# Refining a minibinder against SdhE

The target is the FAD assembly factor SdhE from Alphaproteobacteria.

Target sequence: MDQETRKKLHYRAWHRGTREADMMVGGFFDTYSSNWDADQITWFERLLMEQDVDIMGWAMGTINVPSSFEGDMMNLFKRLDFIKLVDELQNISKD

Starting binder sequence: MSKEAKNIFEQIRKNPENPKSPAGLFIQMLLRSRKPRKEKVKELKEFLEEYEKAEKELGIKNDAVIKTLKTAIKKLEQ

Backbone model:
Amino acid sequence: MDQETRKKLHYRAWHRGTREADMMVGGFFDTYSSNWDADQITWFERLLMEQDVDIMGWAMGTINVPSSFEGDMMNLFKRLDFIKLVDELQNISKD
Amino acid sequence: MSKEAKNIFEQIRKNPENPKSPAGLFIQMLLRSRKPRKEKVKELKEFLEEYEKAEKELGIKNDAVIKTLKTAIKKLEQ
Repeated sequence: MDQETRKKLHYRAWHRGTREADMMVGGFFDTYSSNWDADQITWFERLLMEQDVDIMGWAMGTINVPSSFEGDMMNLFKRLDFIKLVDELQNISKD
Repeated sequence: MSKEAKNIFEQIRKNPENPKSPAGLFIQMLLRSRKPRKEKVKELKEFLEEYEKAEKELGIKNDAVIKTLKTAIKKLEQ
């Protein structure tokens, strides 16, 4: 992935409008994107065009995944192993 | 338990080495929801109870999740 595309996707991934959506989409990108091929990049670009409520529902298994998104990338996203909200919530609670 | 909580515990059981990630998502989404305070407290207490059971069953320990849950409950009950 070239640097211009990486910067653009990184910005879009981390500016979703809620902290939980940022951490899901941005966290996924930061954790897994370093070795993505062209098909994986295209899959993620399509994901970024969807509504956050749908993306989050797909990842959490509360909304059925459309066939156009099914596959290894969606299965990886559903693992939810890239979210660092507990540490953030603890810092807020101390204050 | 809510459908969201059940799905979160599915992910914890599949990937017990990182319970903080899915648990943190659940807690944040619940706290940001428009549900009444009493309902949030109920769901957090249920999650805490089930999470402690899951730690025993899976042989895992993550004090950060428990601390976060207890702190959130305390703040909402004030």

Nothing here comes from an assay: every structure and every effect on binding is a model's prediction.

## Helix 1 and the adjoining loop

Would E4→L/F9→L/E52→K compromise the binder's hold on the target? E4, in helix 1, rests against target M60, while F9 in the same helix and E52 in helix 3 make no lasting contact.

That is unlikely; the hold is predicted to tighten, and this design becomes the parent, the best so far and the base for the next step. L4 touches target M60 and T62, while L9 and K52 stay out of the interface. Binder N7 gains a hydrogen bond to the backbone of target G61, binder P22 and R32 settle against target L80 and E20 respectively, and binder I8 leaves target M60. Leucine plausibly suits a methionine neighbour better than glutamate does, but no single replacement can take the credit.

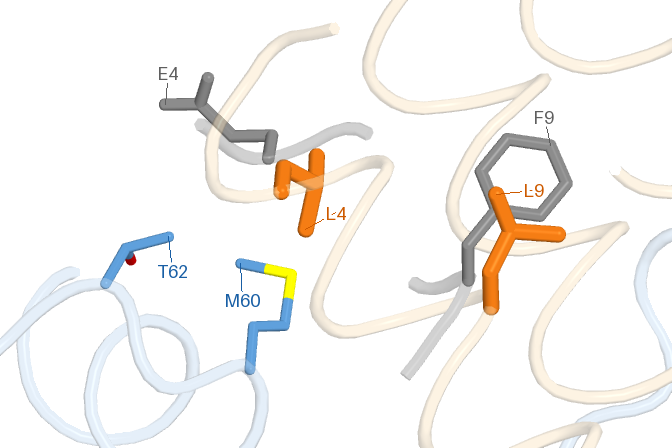
E4→L/F9→L with target M60 and T62, showing old side chains in gray, new ones in orange and target residues in blue. The close-ups each come from a single predicted structure, whose polar contacts are dashed; the text follows the consensus of the predictions, so the two can differ.

How does N18→A rate as a modification? N18, in the loop after helix 1, forms a hydrogen bond with the backbone of target D81.

It is most likely very harmful, and the parent stays. The model can no longer place the binder with confidence. Alanine has no side-chain amide, so the result suggests that this hydrogen bond helps anchor the loop.

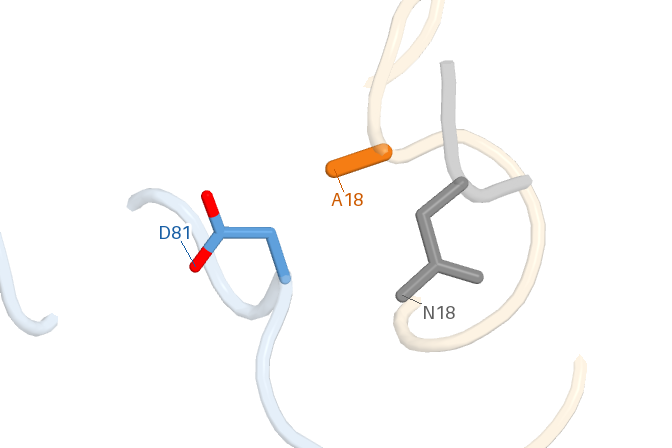
N18→A laid onto the parent's pose, with target D81.

Should I8→S/M29→G count as a gain-of-binding variant? I8, in helix 1, only grazes target L80, whereas M29, in helix 2, lies against target E20, M56 and M60.

No, it is predicted to lose a great deal of binding and is dropped, with no reliable docking to inspect. Glycine would remove the packing against the target's methionines and could loosen helix 2, though making position 8 polar may also contribute.

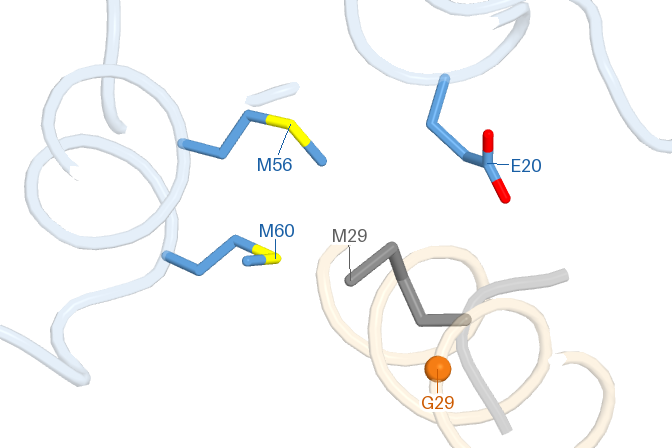
M29→G laid onto the parent's pose, with target E20, M56 and M60.

Does N15→Q/T68→F improve binding? Loop residue N15 donates or accepts a hydrogen bond at target R79, and T68, in helix 4, touches target L89 and hydrogen-bonds to target Q90.

No, predicted binding is far worse, so the parent is kept. The complex becomes uncertain. Glutamine may be too long for the bond that asparagine makes, or phenylalanine, bulky and without a hydroxyl, may fit poorly in threonine's place.

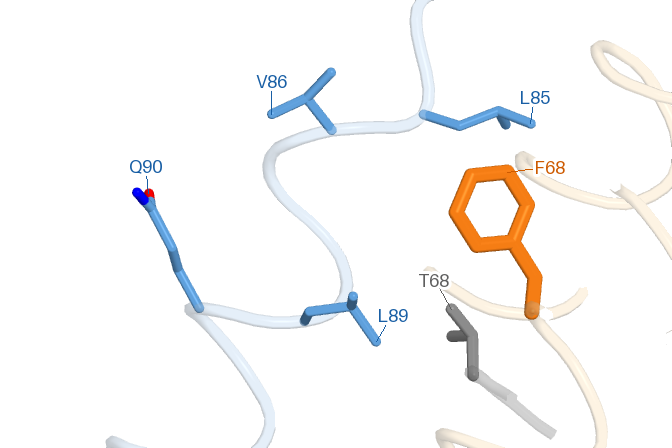
T68→F with target L85, V86, L89 and Q90.

Should you prioritize N7→M/A64→M when choosing binders to make? N7 hydrogen-bonds to the backbone of target M60 and G61, and A64, in helix 4, brushes target V86 and Q90.

No, set it aside; computed binding falls sharply and no dependable arrangement emerges. Methionine cannot reproduce asparagine's bonds to the backbone, which is a likely cause, although the extra bulk at position 64 cannot be ruled out.

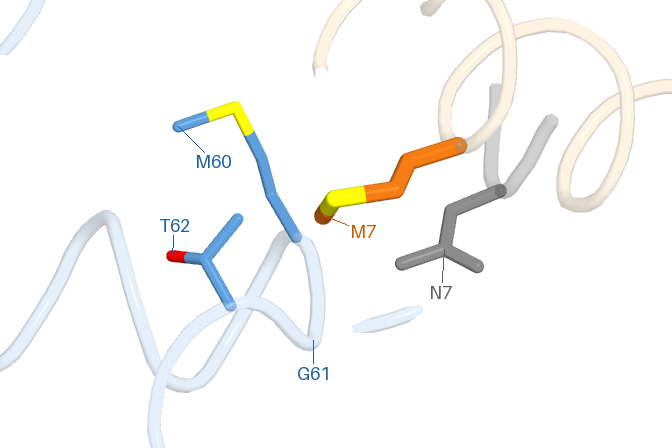
N7→M with target M60, G61 and T62.

## The face formed by helices 2 and 4

Does N18→S/L25→K make the binder stickier? N18 holds the backbone of target D81, and L25, in helix 2, sits among target M24, M60, L80 and I83.

No, it is expected to be far less sticky and is not kept. Its position on the target is unresolved. Lysine would bring a charge into a hydrophobic patch, and serine may be too short to replace N18, a residue already sensitive to shortening.

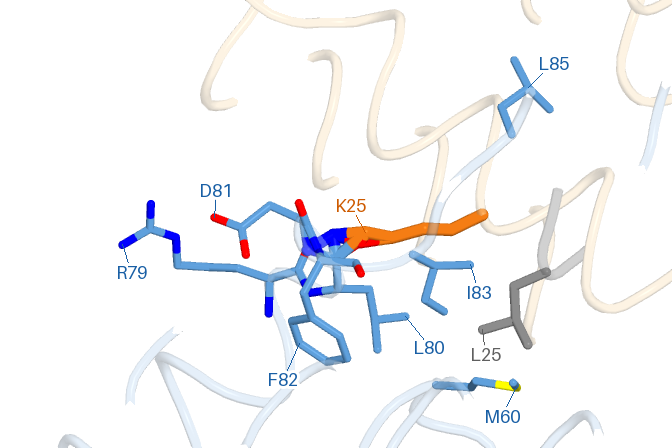
L25→K with target M60, L80, I83 and their neighbours.

Would P22→W/G24→W/K75→L weaken the binder's grip? In helix 2, P22 leans on target L80 and G24 skims target L85, V86 and L89. K75, in helix 4, just reaches target I92 and S93.

Yes, the predicted grip is severely weakened, and the parent stands. Without a trustworthy complex the cause is a guess, but tryptophans in place of such small residues could easily crowd helix 2 off the surface.

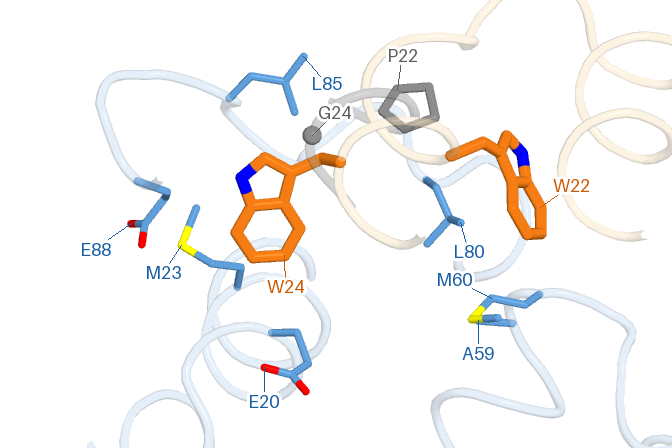
P22→W/G24→W with target E20, M23, A59, M60, L80, L85 and E88.

How would you rate A64→N? This binder alanine has only glancing contact with target V86 and Q90.

It is most likely beneficial, and the variant becomes the new parent. N64 makes no steady contact with the target, so the contacts do not explain the predicted gain.

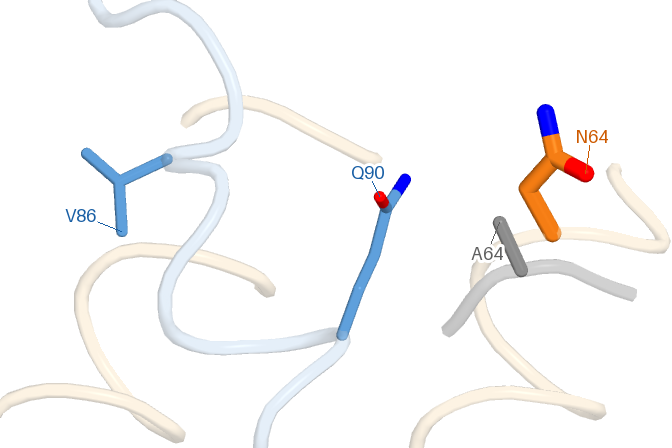
A64→N with target V86 and Q90.

Is N15→D/S21→M/G24→W a gain-of-binding variant? N15 touches and hydrogen-bonds to target R79. S21, early in helix 2, bonds to the backbone of target L80, F82 and I83 while nestling against D81 and I83. Binder G24 lightly touches target L85 and L89.

No, the model predicts a heavy loss and finds no convincing fit, so the variant is discarded. Methionine would give up serine's hydrogen bonds and demand more room. Tryptophan at position 24 again accompanies a loss, but neither its effect nor that of the aspartate is isolated.

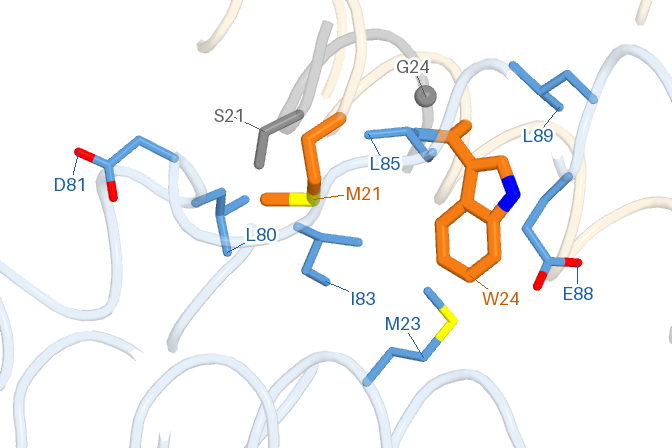
S21→M/G24→W with target M23, L80, D81, I83, L85, E88 and L89.

Does Q11→L/Q28→E bind the target better? Q11, in helix 1, grazes target K78 and R79, while Q28, in helix 2, lies against target E20 and hydrogen-bonds to it.

No, modelled binding is much worse, with no settled placement, and the parent remains. Glutamate at position 28 would face another negative charge in target E20, making repulsion a reasonable explanation. Losing the polar Q11 may matter too.

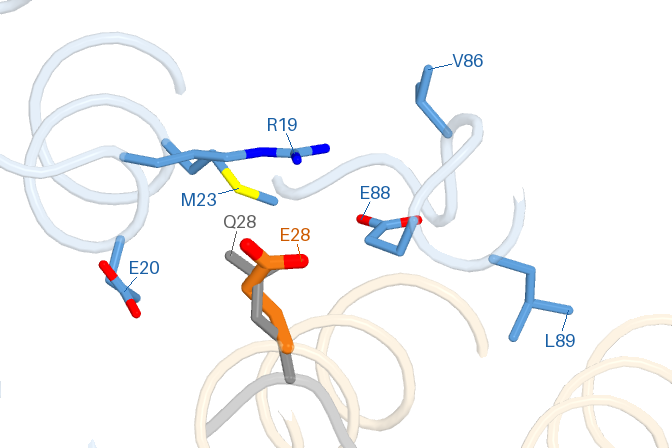
Q28→E with target R19, E20, M23, V86, E88 and L89.

## Along the target's K78 to I83 stretch

Does K3→L/P22→Q deserve priority among binders to make? K3, in helix 1, rests on target T62, and P22 on target L80.

Yes, predicted binding rises greatly, and this becomes the parent. L3 keeps the contact with target T62. Q22 still touches target L80, now also meets D81, and hydrogen-bonds to the backbone of target R79. That bond extends the polar contacts that binder N18 and S21 make with the same target loop. It is an appealing explanation, although the two replacements are not tested apart.

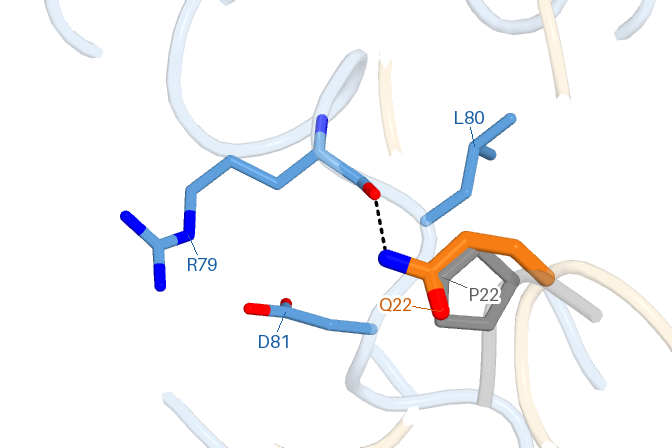
P22→Q with target R79, L80 and D81.

Is the binder stickier with N18→Y/L25→W/T71→F? N18 bonds to the backbone of target D81, L25 occupies the patch of target M24, M60, L80 and I83, and T71, in helix 4, meets target I92 and S93.

No, it is predicted to be much less sticky and is left behind. No clear binding mode survives. Each replacement installs a large aromatic ring where a smaller residue already makes contact, so crowding is plausible, along with loss of the N18 bond.

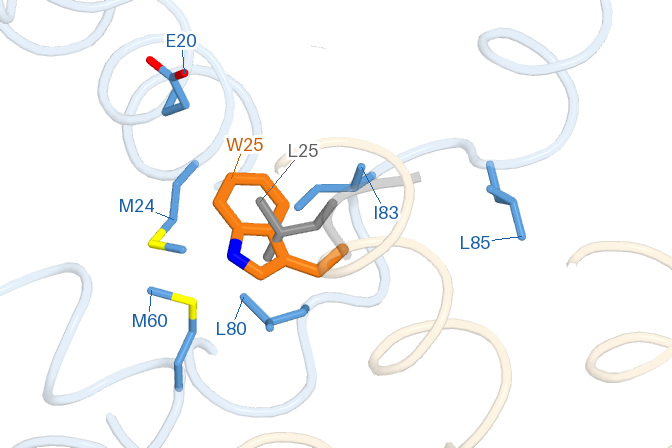
L25→W with target E20, M24, M60, L80, I83 and L85.

Would Q11→Y compromise the hold? In the current parent, Q11 lies against target K78.

Yes, the predicted hold suffers badly, and glutamine stays. The model cannot dock the variant reliably. A rigid ring may not fit where flexible glutamine does, though the modest contact alone hardly explains so large a loss.

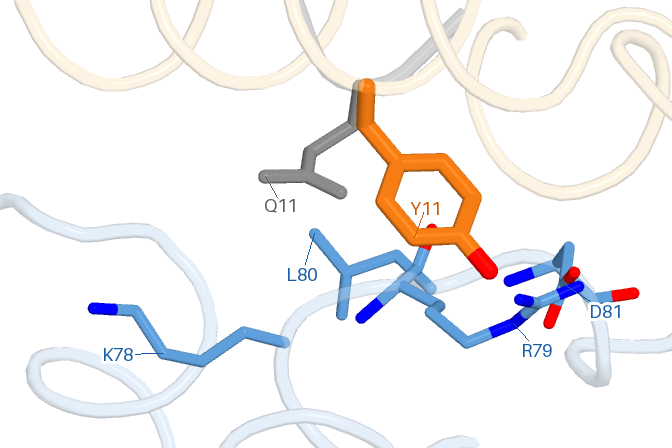
Q11→Y laid onto the parent's pose, with target K78, R79, L80 and D81.

How does S21→V rate? S21 tucks against target D81 and I83 and hydrogen-bonds to the backbone of target L80, F82 and I83.

It is most likely very damaging and is not carried forward. The bound position again becomes doubtful. Valine is only somewhat larger, but it is branched and has no hydroxyl, which suggests that this site needs a small side chain able to form hydrogen bonds.

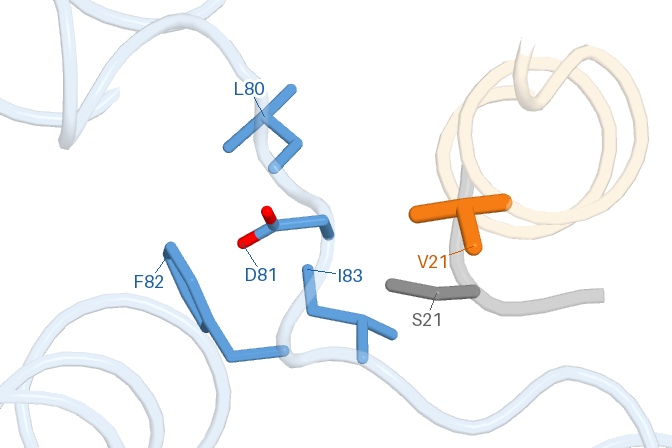
S21→V with target L80, D81, F82 and I83.

## Around target E20 and I92

Should R32→Q be considered a gain in binding? R32, in helix 2, lies against target E20 and forms a salt bridge with it.

No, the predicted effect is about neutral, and the parent is retained. Q32 still touches target E20 but lacks the salt bridge. The charge pair seems to add little, perhaps because water competes for both partners.

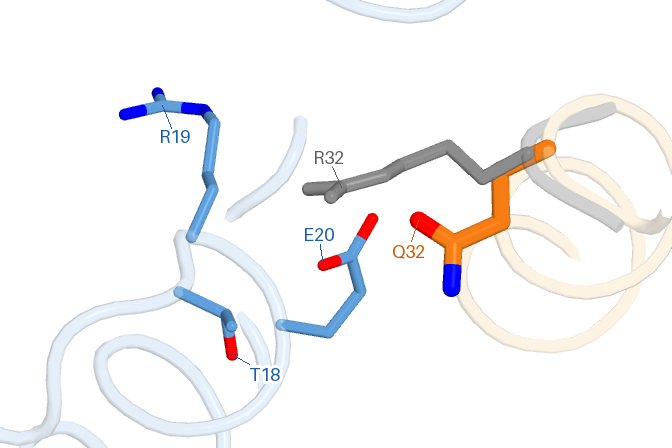
R32→Q with target T18, R19 and E20.

Does Q28→L improve binding? Q28 now touches target E20 and L85 and hydrogen-bonds to E20.

No, computed binding is far worse, so Q28 stays. L28 keeps both packing partners but loses the hydrogen bond. Binder L31 and K75 gain contact with target I92, while binder L25 leaves target I83 and binder T71 leaves target S93. Together with the earlier variant carrying glutamate here, this suggests that target E20 favors a hydrogen-bond donor at position 28.

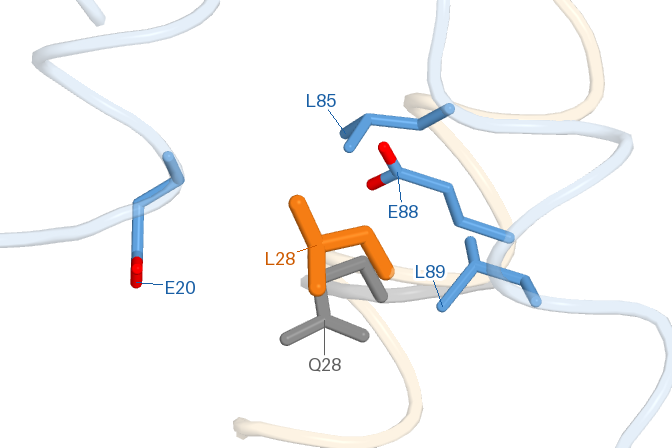
Q28→L with target E20, L85, E88 and L89.

Should you put N15→D/L31→F/K75→R high among binders to make? N15 touches and hydrogen-bonds to target R79, L31 in helix 2 brushes target I92, and K75 now forms a salt bridge with target D95.

No, pass it over; expected binding drops steeply and the modelled complex is unreliable. Aspartate near target R79 and arginine near target D95 both look reasonable by charge, so the parent's contacts offer no clear explanation. N15→D also appears in an earlier loss, but never alone.

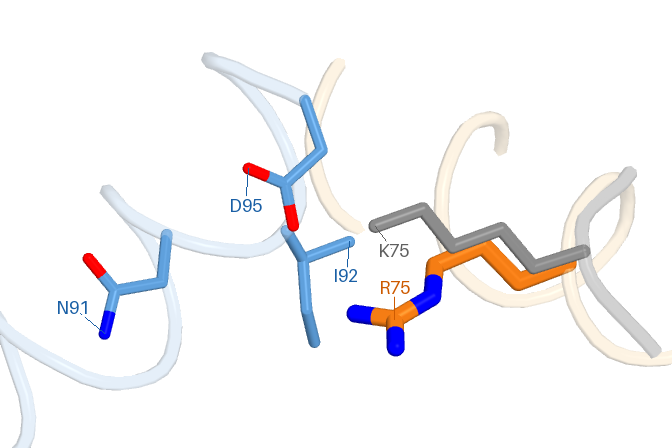
K75→R laid onto the parent's pose, with target N91, I92 and D95.

Does R32→A make the binder stickier? The arginine has both a packing contact and a salt bridge with target E20.

No, it is predicted to be about equally sticky, and the parent is unchanged. A32 scarcely reaches target E20, binder Q28 loses contact with target L85, and binder M29 with target M56. Since glutamine and alanine are both tolerated, R32 appears to contribute little.

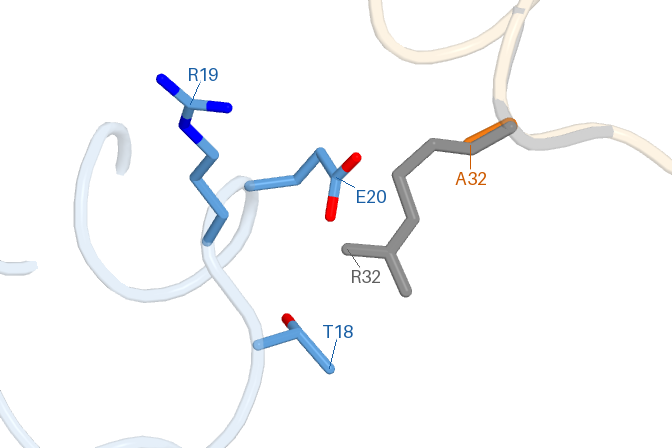
R32→A with target T18, R19 and E20.

## The whole interface

The best design comes from the K3→L/P22→Q step. It carries K3→L/E4→L/F9→L/P22→Q/E52→K/A64→N, has a confidently modelled interface, and is predicted to bind far better than the start.

Final binder sequence: MSLLAKNILEQIRKNPENPKSQAGLFIQMLLRSRKPRKEKVKELKEFLEEYKKAEKELGIKNDNVIKTLKTAIKKLEQ

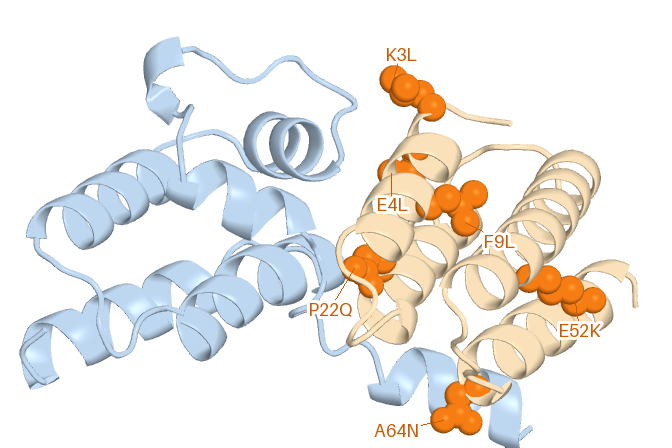
The final complex, with the target in pale blue, the binder in pale orange and side chains that differ from the start as orange spheres.

The predictions favor polar side chains that hydrogen-bond to the target's backbone from R79 to I83. Single replacements support asparagine at binder position 18 and serine at 21, and a paired one supports glutamine at 22. Glutamine is also favored at 28, facing target E20, and over tyrosine at 11, beside target K78.

On the less direct evidence of combined replacements, the predictions favor hydrophobic binder residues L25 and M29 on the patch around target M60, with L3 and L4 nearby. They also favor keeping binder N7 on the backbone of target M60 and G61, and binder N15 at target R79. Asparagine at 64 helps for no visible reason, while the salt bridge from position 32 looks dispensable.

They argue against removing the hydrogen bonds to the target's backbone, putting charge into its hydrophobic patch, facing target E20 with an acidic or nonpolar residue at position 28, and forcing large aromatic rings into places where small residues already meet the target.